Designing a minibinder for a head-tail joining protein

The target is a head-tail joining protein from Methylophaga sp.

Target sequence: MAIDSSLIDALNTTCVETLGDDEVRINGDLVDAFFHDAYNELGLGVGMESSSPYLELLSSVANSVTSSTAISVSGVNYKAVMPLEPDGTGMTIIRLEEL

Starting binder sequence: SPFEMMKSQLQSIIEGLERSRARVKRRGRPKPIMIARLKRLYSLIEQLEKRVTDPELLALIAEIKAKIQEFIKLAEPVVAAQRQ

Predicted structure:
């Protein structure tokens, strides 16, 4: 299967711009991102771990984020839990800890 | 793998559509250009569909297309009401 990377980039960009959550800010600037207030590990075991919130966004936006970067979602402040988790398609997961 | 990455991406789009649809139902305030962006997303999905032959991925693509059309139907009257 050979898919043009520019099509994947356009899909990612359009998807997060269209469907992303409102009021995600990184260093005070609004960014297009998905905010997930819970993360579940889907395993066969009955591990009932507490879910952590996370962001999913374009890697180009995520690349400069560190544990000291100011992140807020709808007025709630977070710090990034390193390392960042790029998925290889141009999107990156940033796990969050509420401040 | 390229297949697993594509499958994961398509599943993420489905989840995003459901989350965004729920927000519109709850708040009734879609972004002013939501319809145009949904139509652009649909067009990009059609371009992807032409390049995919795997039945599992095509099934996910079909689901995305249906969900986008349902979302447009939900959002059109709300956006129209905002312009009155």

All structures and binding effects described here are predicted by computer, and none has been measured.

What happens with R37G, a swap in the binder's second helix?

Result: It is expected to help. R37 lies against the target's E17 and T18 and hydrogen bonds to the E17 backbone, whereas glycine only grazes T14 and T18. Several polar contacts elsewhere also disappear, but K31, in a binder loop, now rests on target T18 and hydrogen bonds to the backbone of G20. Removing the long arginine may let that loop settle against the target. This variant becomes the baseline, the design on which further swaps are made.

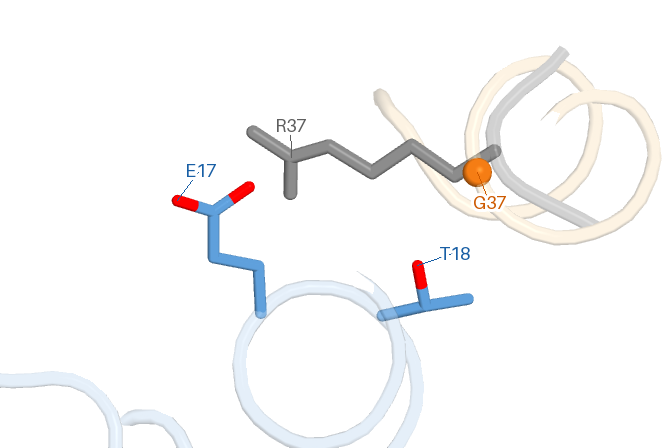
R37G beside target E17 and T18, with the old side chain in gray, the new one in orange and the target's residues in blue. Only one of the repeated predictions is pictured each time, with dashes for its possible hydrogen bonds; the text counts only contacts that most of the models share.

How does L17W, in the binder's first helix, compare?

Result: The swap is expected to hurt, so leucine stays. Both side chains lie against target L19, meaning that the much larger tryptophan finds no new partner, and binder K31 slips off target T18. A rigid double ring may fit this hydrophobic spot less neatly than leucine does.

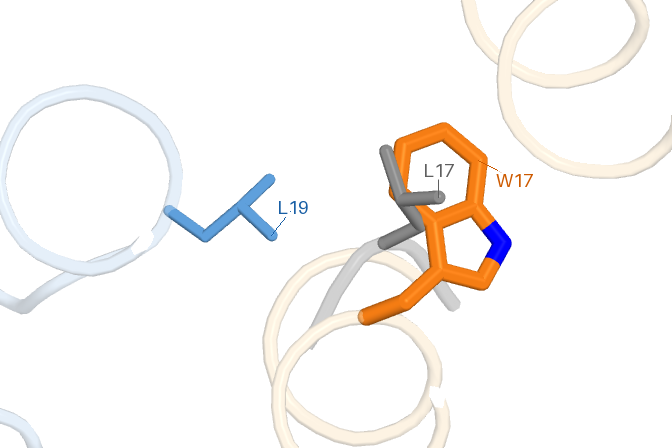
L17W with target L19.

What does R40Y do in the second helix?

Result: Predicted binding is about the same, and R40 is kept. Arginine and tyrosine both rest on target T14, which suggests that this contact needs no positive charge. Binder R19 and R23 pick up hydrogen bonds to target H36 and the L19 backbone, respectively, without an overall gain.

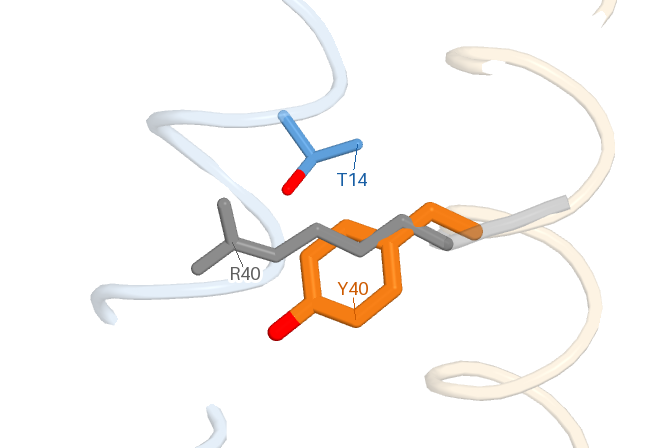
R40Y next to target T14.

One turn along the same helix, what comes of L44I?

Result: Little change is expected, and the baseline stands. L44 covers L7, A10, L11 and T14 on a target helix. Isoleucine, equally hydrophobic but branched closer to the backbone, loses L7 and holds the rest. Meanwhile binder I13 and L41 gain contact with target L11 and C15, perhaps making up the difference.

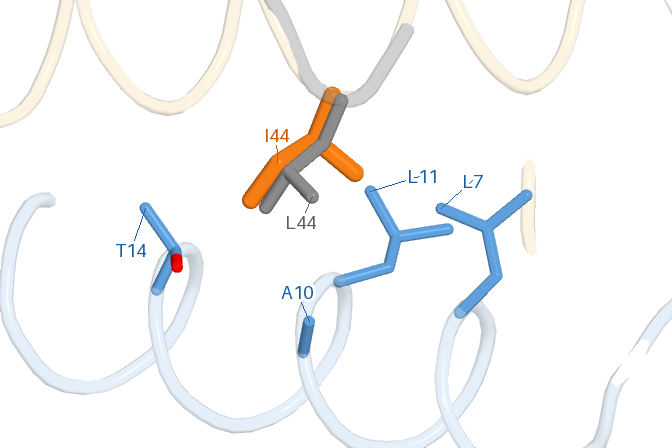
L44I among target L7, A10, L11 and T14.

Near the start of the first helix, what is the effect of M6F?

Result: It is expected neither to help nor to hurt, so methionine remains. M6 touches target I3, while phenylalanine touches I8 instead. Trading one hydrophobic partner for another appears to be an even exchange.

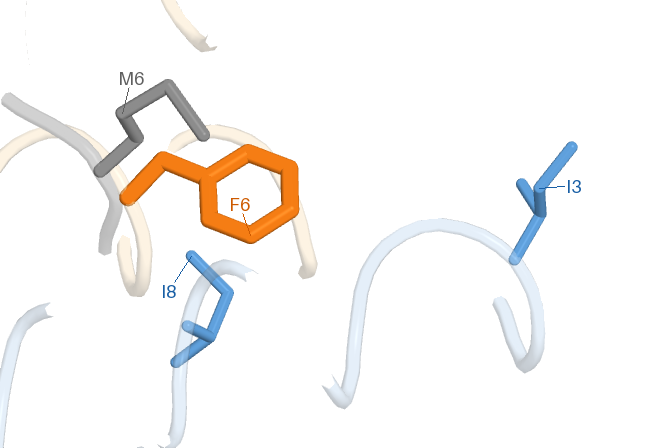
M6F with target I3 and I8.

How does the binder respond to L38N in its second helix?

Result: Binding is expected to suffer, and the swap is dropped. L38 sits against target T18, but asparagine only brushes T18 and L19, and binder K31 loses its hold on T18 too. Threonine has a methyl group that leucine can cover, and a polar amide is probably a poor substitute. Binder R23 and R27 gain polar contacts, which evidently do not compensate.

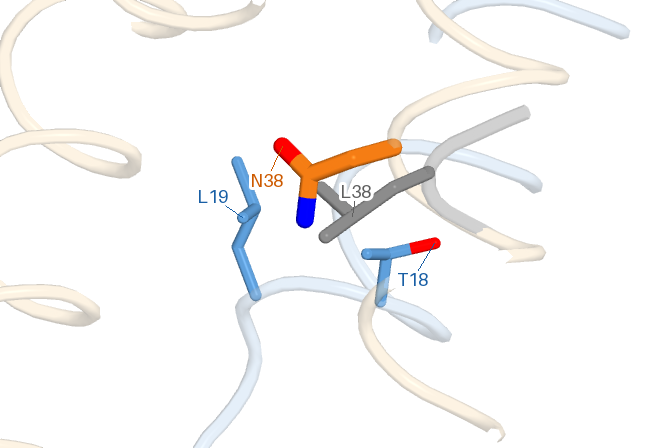
L38N near target T18 and L19.

What about L48K, farther down that helix?

Result: This is expected to hurt a great deal, and L48 stays. Leucine nestles against the target's I3 and L7. Lysine finds no lasting contact with the target, and the binder shifts to a different pose. The likely reason is that burying a charge against hydrophobic side chains costs too much, so the original arrangement no longer holds.

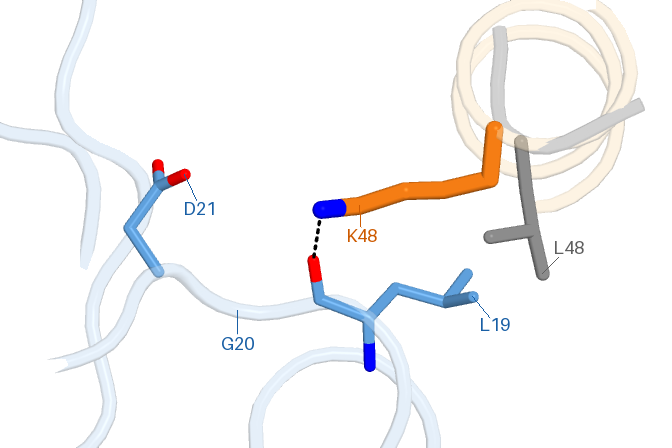
L48K, with the old binder overlaid on the new pose and target L19, G20 and D21 drawn.

What follows from M34K, toward the start of the second helix?

Result: The variant is predicted to bind much like the baseline and is not kept. M34 hardly reaches target T18, whereas lysine lies against it and hydrogen bonds to the E17 backbone. At the same time, binder K31 loses its contact with T18. The new lysine may simply take over work that its neighbor was doing, leaving no net benefit even with a new salt bridge from binder R19 to target E41.

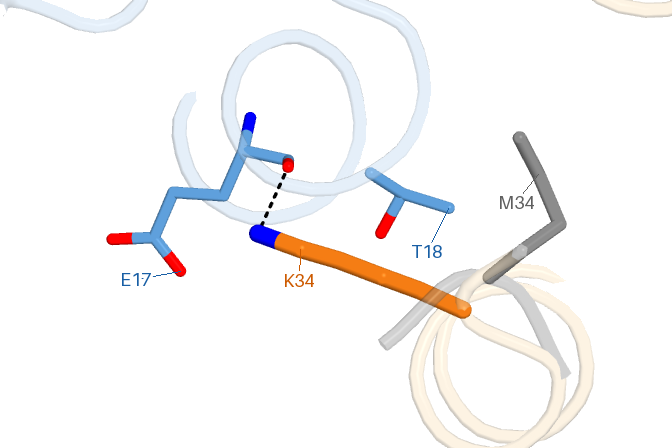
M34K beside target E17 and T18.

Back at binder position 37, how does G37P fare?

Result: It is expected to hurt badly, so glycine is retained. Proline presses on target T18, which glycine only skims, but binder K31 comes away from T18 and binder S20 trades its side-chain contact with target L19 for a backbone hydrogen bond. Proline lacks the backbone NH that helices use for hydrogen bonding, and its ring restricts the chain. It may therefore distort the second helix and the loop leading into it.

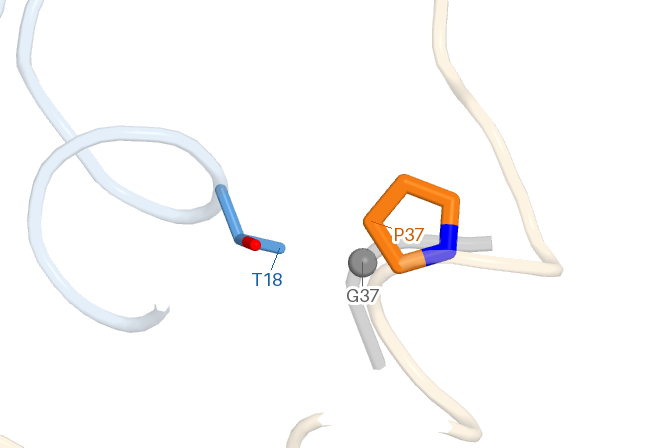
G37P next to target T18.

What does L44F change in the second helix?

Result: No real difference is expected, and leucine stays. Phenylalanine covers the same target residues, L7, A10, L11 and T14. Taken with L44I, this suggests that the patch accepts hydrophobic side chains of several shapes without rewarding extra bulk.

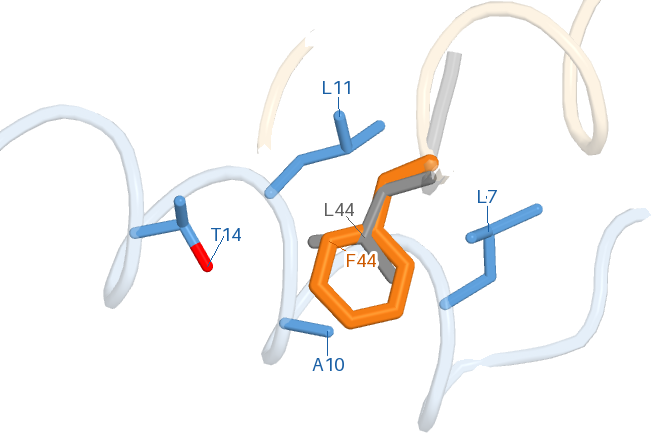
L44F among target L7, A10, L11 and T14.

In the first helix, what happens with Q9Y?

Result: The swap is expected to help. Q9 touches target I8 and hydrogen bonds to N12. Tyrosine does both and also reaches L11 and T89, while binder L41 gains contact with target C15 and binder R27 forms a salt bridge with D22. Tyrosine plausibly suits this mixed surface because it combines a broad ring for covering nonpolar atoms with the ability to hydrogen bond. The baseline now carries R37G and Q9Y.

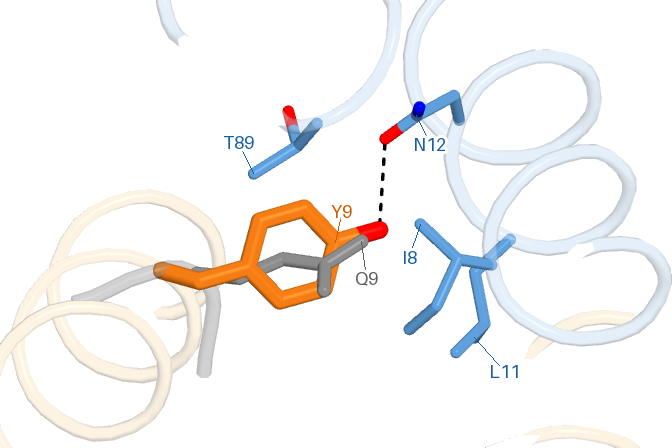
Q9Y with target I8, L11, N12 and T89.

What is the effect of M34S in the second helix?

Result: Binding is expected to hold steady, and the swap is set aside. Like methionine, the small serine scarcely meets target T18. A salt bridge appears between binder K31 and target D32 as the one between binder R27 and target D22 goes. With methionine, lysine and serine all faring alike, position 34 seems to contribute little.

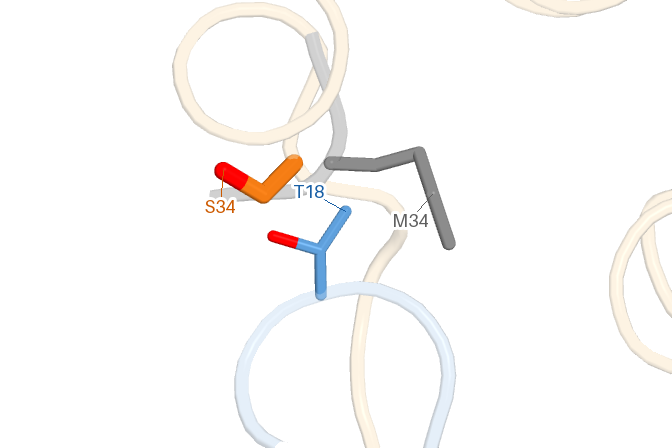
M34S near target T18.

How does R19K, in the first helix, compare with the baseline?

Result: The two are predicted to be about level, so R19 remains. Arginine forms a salt bridge with target D21 and hydrogen bonds to the backbone of F35, on a target strand. Lysine keeps the positive charge and the backbone bond but loses the bridge, which implies that this particular charge pair adds little.

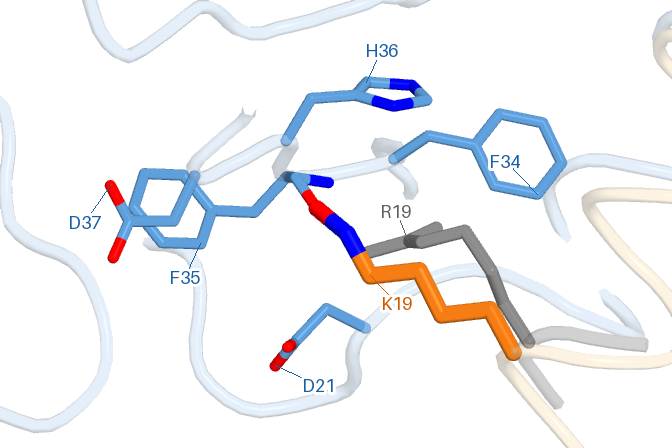
R19K with target D21, F34, F35, H36 and D37.

At the next binder position, what does S20N do?

Result: It is expected to hurt, and serine stays. Both residues touch target L19, and asparagine adds a hydrogen bond to its backbone. However, binder Y9 loses contact with target I8, and binder R23 no longer rests on D21. The larger side chain may nudge the first helix out of place, costing more than the new bond returns.

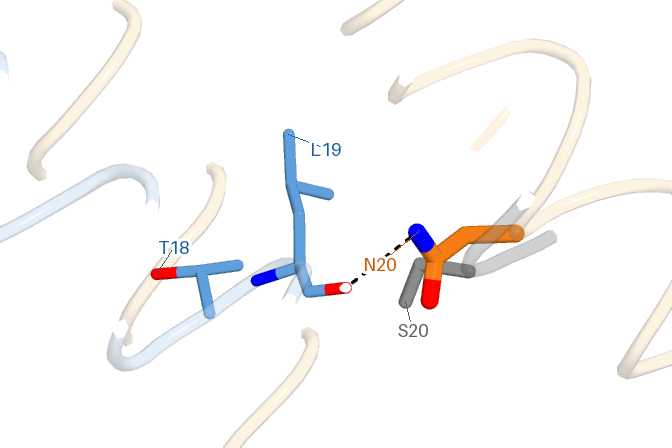
S20N beside target T18 and L19.

With Y9 in place, what comes of G37R in the second helix?

Result: Restoring arginine is expected to hurt, so G37 stays. Where glycine makes only faint contact, arginine again lies on target E17 and T18 and bonds to the E17 backbone. Binder K31 loses its hydrogen bonds to the backbone of E17 and G20, and binder R51 leaves target I3. This supports the idea that R37 competes with K31 for the end of the target helix, and that the loop is the better occupant.

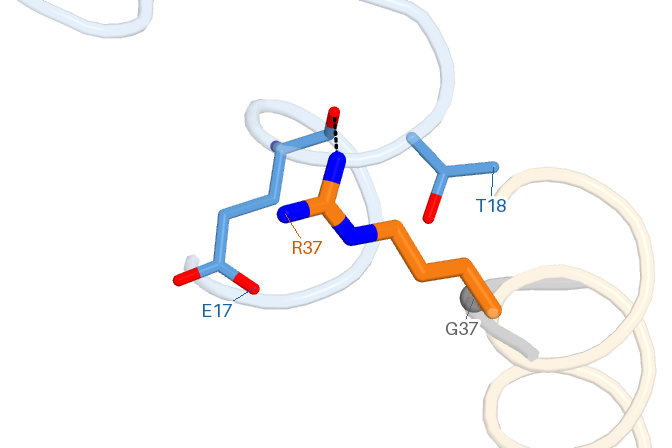
G37R against target E17 and T18.

What happens with G16R, in the middle of the first helix?

Result: This swap is expected to help. Glycine has almost no contact beyond a light touch on target L19. Arginine extends across F34 and forms a salt bridge with E56, both on target strands. Its long stem can lie against the aromatic ring while its charged tip meets the acid, which probably outweighs the contacts that binder R23 and R27 lose with target D21 and D22. Arginine also generally favors a helix more than glycine does. G16R joins the baseline.

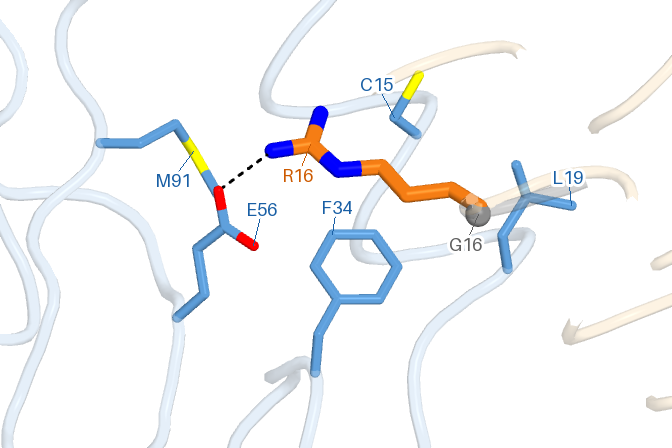
G16R with target C15, L19, F34, E56 and M91.

How does I45M fare in the second helix?

Result: It is expected to make little difference, and isoleucine is kept. I45 sits against target L11, which the more flexible methionine only grazes. Elsewhere, binder M6 leaves target M1 while binder R23 returns to D21. A looser fit seems tolerable here, at least with a side chain that is still hydrophobic.

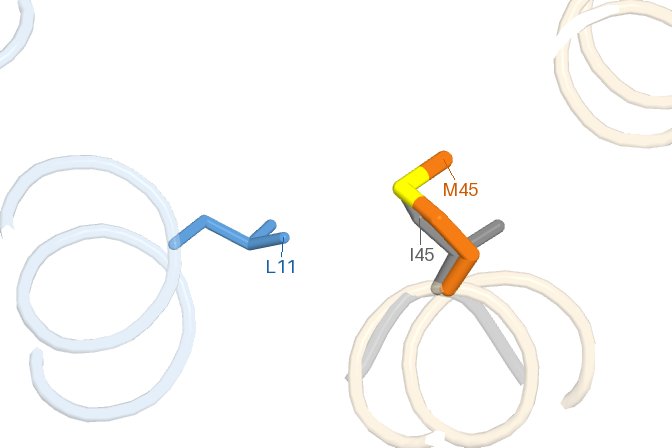
I45M next to target L11.

What does Q47N do in the same helix?

Result: Predicted binding is essentially unchanged, so Q47 stays. Glutamine and the shorter asparagine both touch target L7, suggesting that the exact length of this amide side chain matters little.

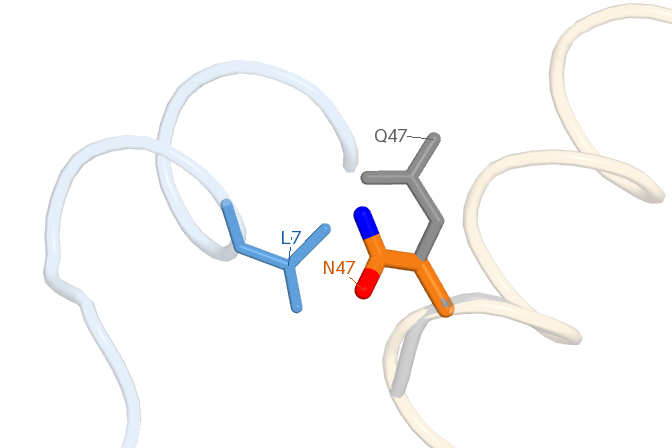
Q47N beside target L7.

The best design overall carries Q9Y, G16R and R37G. It is expected to bind far better than the starting design, and its interface is predicted with confidence.

Final binder sequence: SPFEMMKSYLQSIIERLERSRARVKRRGRPKPIMIAGLKRLYSLIEQLEKRVTDPELLALIAEIKAKIQEFIKLAEPVVAAQRQ

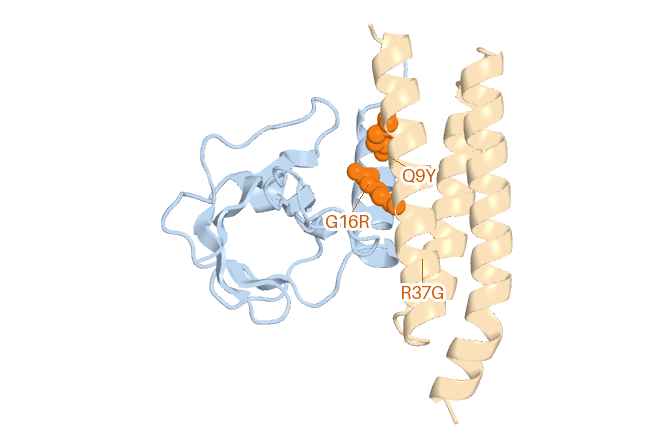
The whole final complex, with the target in pale blue, the binder in pale orange and the side chains that differ from the start as orange spheres.

For this target, the predictions favor a binder that covers the largely hydrophobic stretch from I3 to L19 with nonpolar side chains. In the binder's second helix, that means leucine at 48 against target I3 and L7, leucine at 38 against T18, and leucine, isoleucine or phenylalanine at 44. In the first helix, leucine at 17 and a small serine at 20 suit target L19. Binder I13 and L41 also cover target C15 in the model, though neither was swapped.

Around that core, the predictions favor side chains that combine surface contact with a polar bond: tyrosine at binder position 9 for target I8, L11, N12 and T89, and arginine at 16 for F34 and E56. Glycine is preferred at 37, apparently leaving binder K31 free to bond to the target backbone at E17 and G20. Binder positions 6, 19, 34, 40, 45 and 47 tolerate the alternatives tried.

The predictions argue most strongly against lysine at binder position 48 and proline at 37. They also disfavor arginine at 37, asparagine at 38, and the bulkier tryptophan at 17 and asparagine at 20. An added hydrogen bond is not enough to recommend a swap, since it can come at the expense of contacts that other binder residues already make.